# Mutating a nanobody against a HigB family toxin

The target is a type II toxin-antitoxin system HigB family toxin from Pseudomonadota.

Target sequence: MTHIISYGSISAFIKKHPGSKTSLNTWYQLTSKNNFPNYNALKEIFPSADVVKNDKGVSLTVFNIHGNKYRLIAAIHYNRNKLYIREILTHDEYDKGKWKSN

Starting nanobody, numbered sequentially along the chain: QVQLQESGGGLVQAGGSLRLSCAVSGSIVSRLVMDWYRQAPGKQRELVASLNTRGRTNYADSVKGRFTITRDNAKNTVYLQMNSLKPEDTAVYYCHAMFIRDLDYLDADFYWGQGTQVTVSS

Predicted starting complex, target first:
């Protein structure tokens, strides 16, 4: 089972955006119940997940939450079954690109 | 409405075995992510075993090799076979189901059973 770090980010985003609650809880449940040995295994559970790079060249994974309304950006350590939530953003915040500079 | 009914809990000596059952009504069990959770007194509810719609299973490290989750589609029932029971396995065990309505939106419904007590005496 995948160990998710920074659940507090989910709680905080839900308080600000209550409409994200069901989708973020579903994301958390699916992620925590599975093992992801690699990106292909992740795509079997989350077909809309995508890999992006930040300004430092670090590979990050982006999940669509509630269609395109929200984005969850994570660093995934497949060899350790760990997932670090970096940011949870609205569509507009994601498109502005500030997440790329950490 | 999906409904979940657990059975099979009870008192067992350490080293013994129990099989829990979760009868599902209101949906076809193969369409659900089916889980067993447990909650010991004074502790948070924890995920013990999960069986997804594709038949893949995952277990908490504390129960790997001792517990097995299975599904019987003909009986619309999920089981937890618990072997080599330890006093620390003492808890209320809950059946849980997740129905994913839309994978792109991550829309899901969640359902809980009422729980069944498992007590392992030393």
């Amino acid at each position: 089972m995948t160990h998710i770090i920074s659940y507090g980010s989910i709680s905080a985003f839900i308080k600000k955006h209550p409409g994200s609650k069901t989708s973020l809880n579903t994301w958390y449940q699916l992620t925590s119940k599975n093992n992801f040995p690699n990106y292909n295994a992740l795509k079997e559970i989350f077909p809309s997940a995508d890999v992006v790079k930040n300004d430092k060249g670090v590979s990050l994974t982006v999940f669509n939450i509630h269609g395109n309304k929200y984005r969850l950006i994570a660093a995934i350590h497949y060899n350790r079954n760990k997932l670090y939530i970096r940011e949870i953003l609205t569509h507009d915040e994601y498109d502005k690109g500030k997440w790329k500079s950490n | 409405q999906v409904q979940l009914q657990e059975s099979g809990g009870g008192l067992v000596q350490a080293g013994g075995s129990l099989r829990l059952s979760c009868a599902v009504s209101g949906s076809i069990v193969s369409r659900l992510v089916m889980d067993w959770y447990r909650q010991a007194p004074g502790k948070q509810r924890e995920l013990v075993a999960s069986l997804n719609t594709r038949g893949r299973t995952n277990y908490a490290d504390s129960v790997k090799g001792r517990f097995t989750i299975t599904r019987d589609n003909a009986k619309n029932t999920v089981y937890l076979q618990m072997n080599s029971l330890k006093p620390e396995d003492t808890a209320v065990y809950y059946c849980h189901a997740m129905f994913i309505r839309d994978l792109d939106y991550l829309d899901a419904d969640f359902y809980w059973g009422q729980g069944t007590q498992v007590t392992v005496s030393s």

All structures and binding changes described here are computed predictions, not measurements.

## Step 1: R31A

With R31A in the nanobody's CDR1, predicted binding is essentially unchanged. The arginine makes no persistent contact with the toxin, and neither does the alanine, so trimming this long, charged side chain appears to cost the interface nothing. The starting design remains the parent, the design on which the next mutation is made.

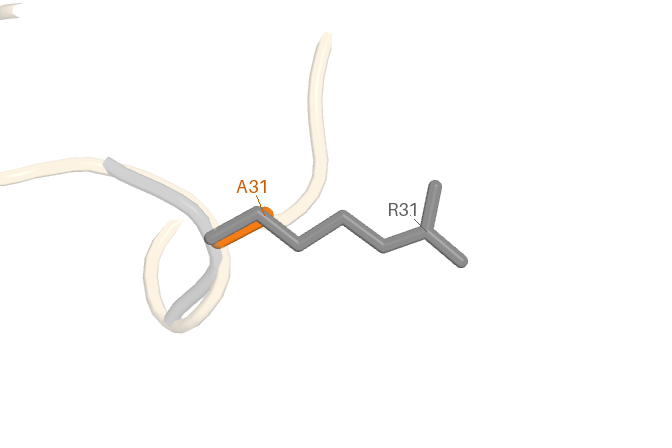
R31A, with no target residue near enough to draw; close-ups show the old side chain in gray, the new one in orange and target residues in blue. These views use one predicted model apiece and draw its polar contacts as dashes; the discussion ignores those that don't recur across predictions.

## Step 2: A108Q

A108Q, in CDR3, is predicted to impair binding severely. The parent's alanine rests against the toxin's helical T26, while the glutamine variant cannot be placed on the target with confidence. A likely reading is that this spot has room for a methyl group but not for a longer, polar side chain. A108 stays.

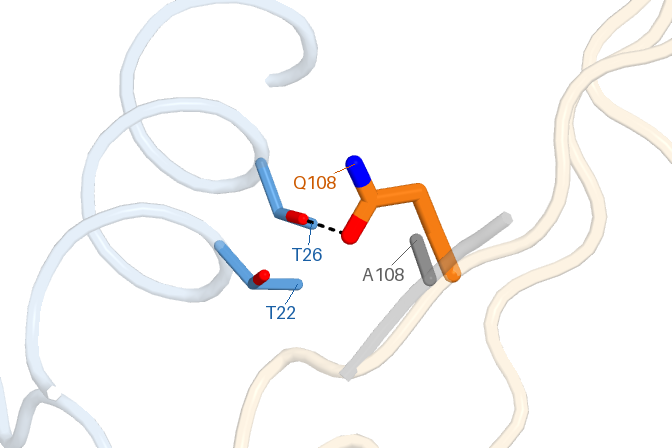
A108Q beside target residues T22 and T26.

## Step 3: N58S, L106E and D107P

Combining N58S in CDR2 with L106E and D107P in CDR3 reduces predicted binding. L106 ordinarily packs against the toxin's S23, T26, W27, F46 and I65, and hydrogen-bonds to T26 through its backbone. Glutamate keeps only a glancing contact with T26.

The other changes are milder. S58 retains contact with target M1 and the hydrogen bond to the K33 backbone, but loses the one to N35. P107 settles against target T22, which the aspartate only grazed. Putting a charge at a largely hydrophobic site is the most plausible cause of the loss, though this step cannot separate the three mutations. None is kept.

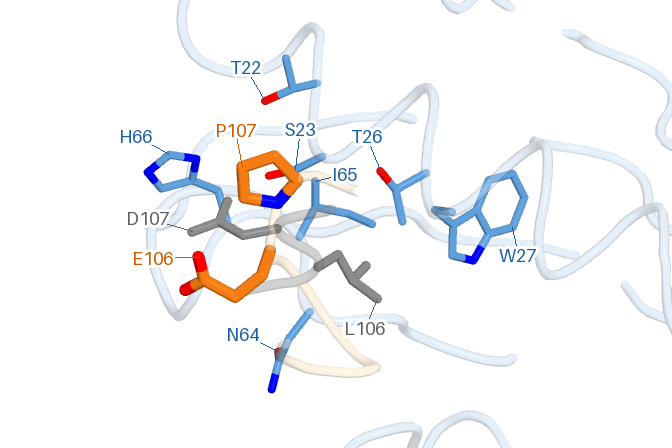
L106E and D107P with target residues T22, S23, T26, W27, N64, I65 and H66.

## Step 4: Y59M

Predicted binding is about the same after Y59M in CDR2. Tyrosine and methionine both merely brush the toxin's M1, so the aromatic ring seems to contribute little to the interface. The parent keeps its tyrosine.

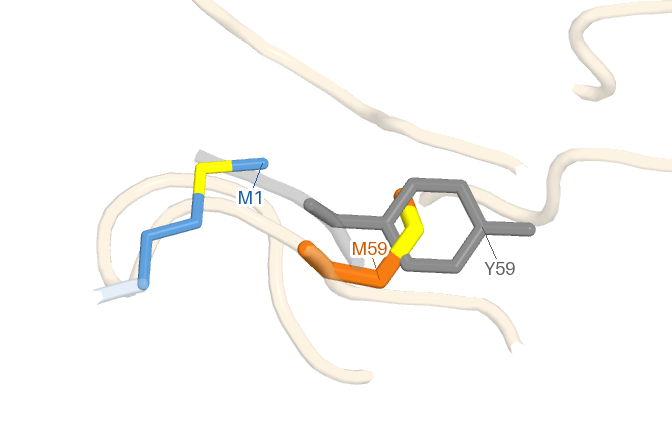
Y59M near target residue M1.

## Step 5: L103V

The CDR3 mutation L103V leaves predicted binding effectively unchanged. Leucine lies against P47 in a toxin loop, whereas the shorter valine only just reaches P47 and I45. Since loosening this contact has no clear cost, it is probably a minor one. Valine is not adopted.

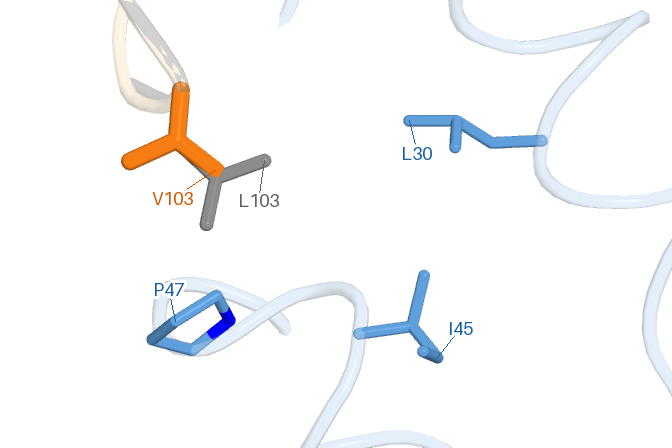
L103V with target residues L30, I45 and P47.

## Step 6: Y105N

Y105N, also in CDR3, makes no appreciable difference to predicted binding. The tyrosine's packing against target H66 and G67 goes, as does a main-chain hydrogen bond with H66. Asparagine bonds to the G67 backbone instead, and the hydrogen bond from the nanobody's backbone to target S23 survives. The ring looks dispensable, perhaps because the new polar contact compensates. The parent stays as it is.

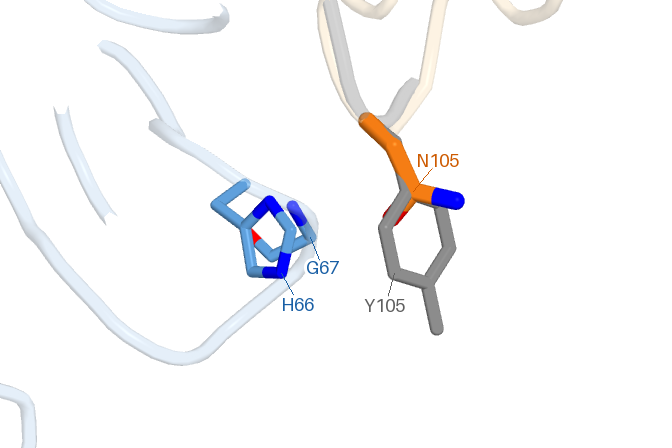
Y105N beside target residues H66 and G67.

## Step 7: R54H

R54H in CDR2 is predicted to improve binding. Arginine forms a salt bridge with the toxin's E44, and histidine packs against that glutamate instead. Nearby, the nanobody's N52 gains a hydrogen bond to target N34, while N58 loses its bond to target N35.

An exposed salt bridge often yields little, because both charges are already well hydrated. The more compact histidine may let CDR2 sit more favorably, although the contacts do not establish that. This variant becomes the parent.

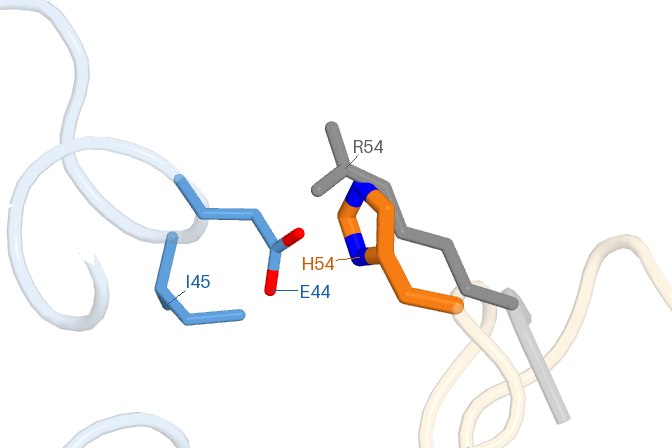
R54H with target residues E44 and I45.

## Step 8: D35N, Y59R and I100L

Together, D35N in CDR1, Y59R in CDR2 and I100L in CDR3 are predicted to diminish binding sharply. No reliable bound arrangement emerges, so only the parent's contacts can guide us. There, D35 forms a salt bridge with the toxin's K33, Y59 skims M1, and I100 packs against L30.

Asparagine removes the negative charge facing the lysine, which makes D35N a natural suspect. The added positive charge at 59 or the altered branching at 100 could also contribute. All three are discarded.

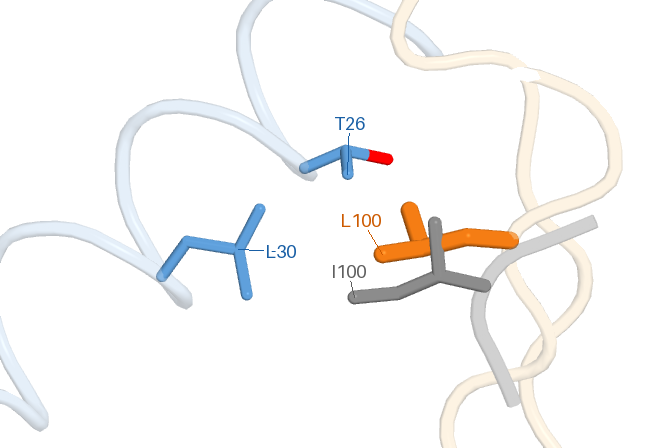
I100L, one of the three mutations, with target residues T26 and L30.

## Step 9: N58S

Made alone on the parent carrying H54, N58S improves predicted binding. Serine preserves the packing against target M1 and the hydrogen bond to the K33 backbone, giving up only a contact with N34. A smaller polar group may make the same bond with less crowding, but no new contact accounts for the gain.

The result also points to the CDR3 mutations as the trouble in step 3, with the caveat that the parent then had R54. S58 is carried forward.

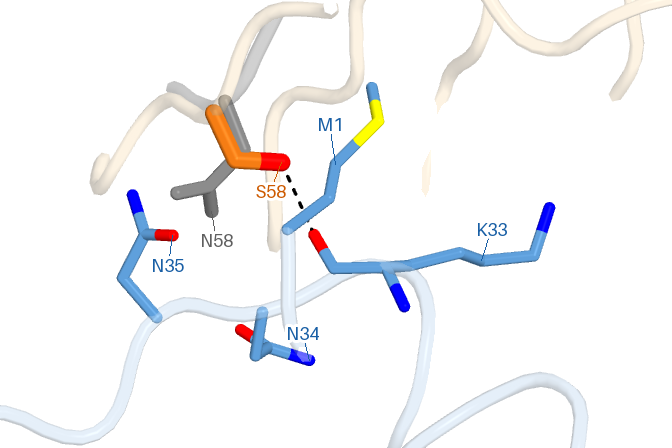
N58S among target residues M1, K33, N34 and N35.

## Step 10: N52D

Predicted binding is greatly reduced by N52D in CDR2. The asparagine's hydrogen bond to target N34 gives way to a marginal contact, and the nanobody's H54 comes away from target E44. New packing between the nanobody's F110 and target T26 does not make up for this.

Aspartate is nearly the same shape as asparagine, but it is charged and its side chain cannot donate a hydrogen bond. The neutral amide may be what holds this part of CDR2 in place, and it is retained.

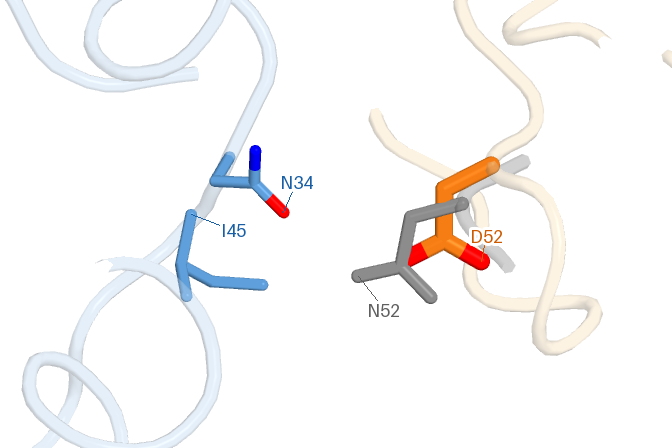
N52D with target residues N34 and I45.

## Step 11: L106I

L106I in CDR3 is predicted to impair binding. Isoleucine still packs against the toxin's T26, W27 and F46, but it loses S23, I65 and the backbone hydrogen bond to T26. The neighboring Y105 picks up a main-chain bond with target H66, without rescuing the variant.

Isoleucine is as hydrophobic as leucine but branches closer to the backbone. Taken with the glutamate in step 3, this suggests that the site needs leucine's shape as well as its nonpolar character. L106 remains.

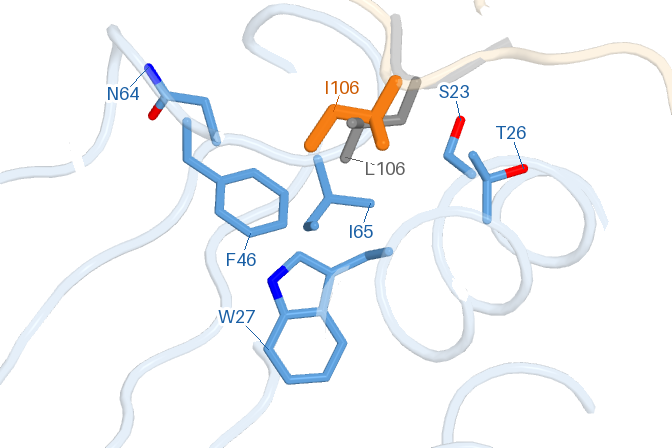
L106I with target residues S23, T26, W27, F46, N64 and I65.

## Step 12: D104A, Y105L and D107L

The CDR3 combination D104A, Y105L and D107L is predicted to boost binding. A104 maintains the main-chain hydrogen bond with target G67, which needs no particular side chain. L105 keeps both the backbone bond to target S23 and the packing against H66. The clearest difference is at 107, where leucine packs against target T22 and aspartate hardly reached it.

That contact may help, as may removing two negative charges from a loop lying on a fairly nonpolar surface. Because the mutations arrive together, none can be credited individually. All three pass into the new parent.

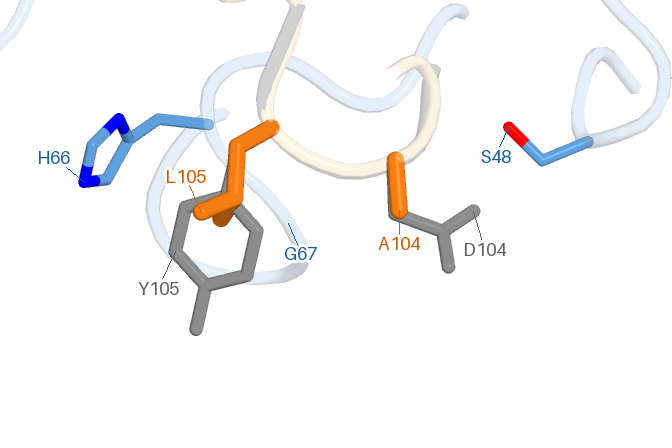
Y105L and D104A with target residues S48, H66 and G67.

## Step 13: S50K, Y59F and I100V

S50K and Y59F in CDR2, along with I100V in CDR3, reduce predicted binding drastically. The resulting complex is too uncertain to read contacts from. In the parent, the small S50 sits against the toxin's K33, so a lysine here would probably bring both crowding and charge repulsion.

Y59F only removes a hydroxyl from a residue that scarcely meets target M1, while I100V shortens the side chain touching target L30. S50K is the likeliest culprit, but position 100 also changed in step 8 and cannot be cleared. The set is dropped.

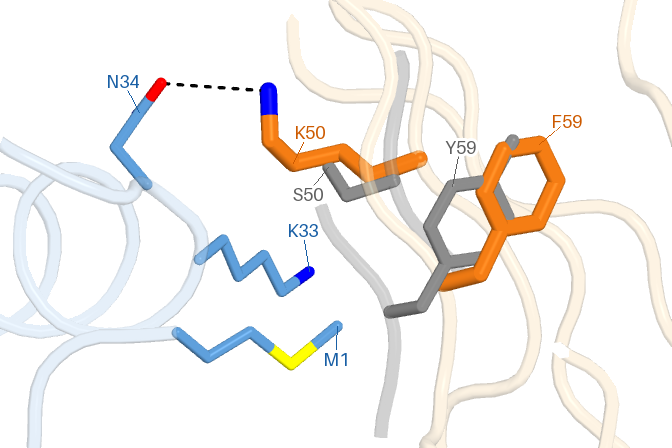
S50K and Y59F with target residues M1, K33 and N34.

## Step 14: H96Q

With H96Q at the base of CDR3, predicted binding holds roughly steady. Glutamine forms a hydrogen bond with target K33, which histidine only grazes. That lysine already has several partners on the nanobody, so another may add little. The parent keeps H96.

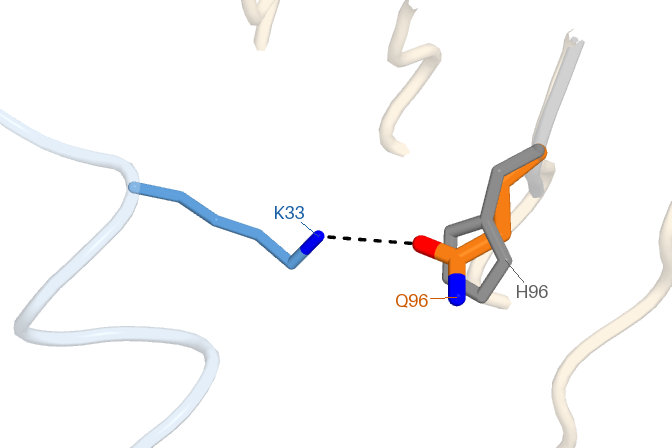
H96Q beside target residue K33.

## Step 15: A104P

A104P in CDR3 has no clear effect on predicted binding. The main-chain hydrogen bond with target G67 persists, as it did when aspartate became alanine. The position seems to work through its backbone, in a conformation that tolerates proline's ring. Alanine stays in the parent.

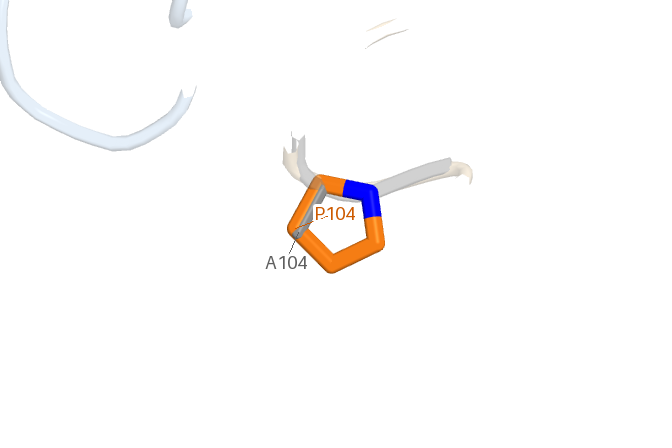
A104P, with no target residue close enough to be shown.

## Step 16: N52F

N52F in CDR2 is predicted to diminish binding substantially. Phenylalanine packs against target K33 and N34 but cannot make the asparagine's hydrogen bond. The nanobody's H54 and R56 both lose contact with target E44, breaking a salt bridge from R56. New hydrogen bonds, from R56 to target N34 and from the CDR3 backbone to S23 and T26, do not compensate.

Aspartate and phenylalanine are very different, yet both forfeit position 52's bond to N34 and pull H54 off E44. That supports the idea that N52 helps position CDR2, and the parent keeps it.

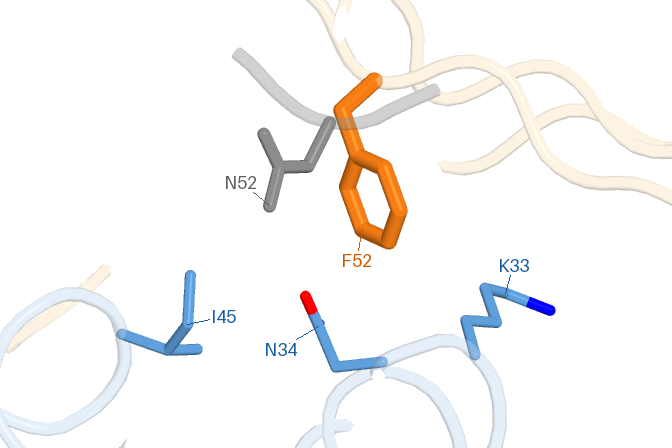
N52F with target residues K33, N34 and I45.

## Step 17: D35P

Predicted binding is strongly reduced by D35P in CDR1. Proline still touches target K33, but the salt bridge is gone. The nanobody's V33 and S50 gain contacts with that lysine, while M98 loses its own, R56 stops packing against target E44, and A108 leaves target T26.

Both replacements for D35, here and in step 8, remove its charge and occur in much poorer designs. This argues that the salt bridge matters, although proline may also distort the nanobody's backbone. The mutation is rejected.

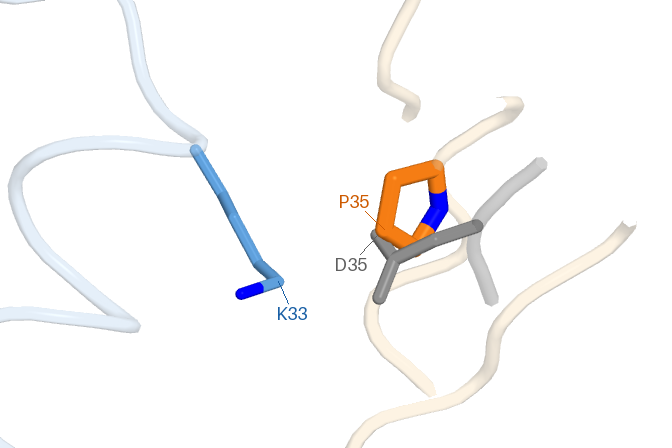
D35P beside target residue K33.

## What the target wants from a binder

The best design is the one from step 12. It carries R54H, N58S, D104A, Y105L and D107L, and its predicted binding is greatly improved over the start, with a confidently modelled interface.

Final nanobody: QVQLQESGGGLVQAGGSLRLSCAVSGSIVSRLVMDWYRQAPGKQRELVASLNTHGRTSYADSVKGRFTITRDNAKNTVYLQMNSLKPEDTAVYYCHAMFIRDLALLLADFYWGQGTQVTVSS

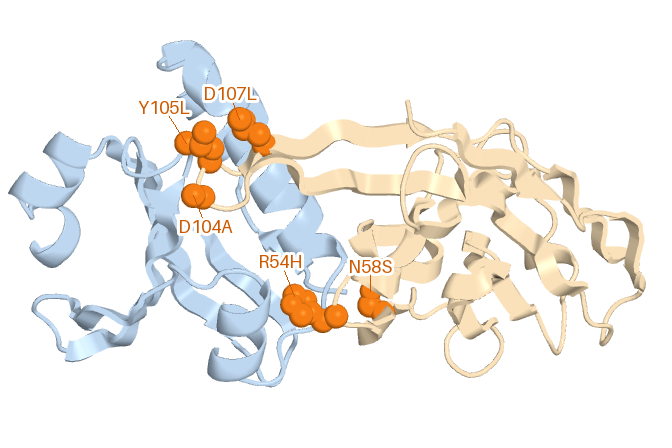
The final complex, with the target in pale blue, the nanobody in pale orange and side chains that differ from the start as orange spheres.

The predictions favor a binder that surrounds the toxin's K33. Nanobody D35 supplies the negative charge, Y37 a hydrogen bond, and L47, S50 and M98 the packing. Alongside, they favor a neutral amide at 52 for target N34, serine at 58 for the K33 backbone, and histidine at 54 against target E44, with R56 providing the salt bridge there.

In CDR3, the predictions favor leucine at 106 against the toxin's T26, W27, F46 and I65, and a small alanine at 108 against T26. M98 and I100 cover target L30. Nonpolar residues at 104, 105 and 107 do well as a group, preserving backbone bonds to target G67 and S23 while packing against H66 and T22. Nanobody positions 31, 59, 96 and 103 each tolerate the substitution tested alone, without a gain.

The predictions argue against replacing D35 or N52, lengthening A108 to glutamine, or moving the branch point of L106. Glutamate at 106 and lysine at 50 also look unfavorable, though each appears only in combination with other mutations.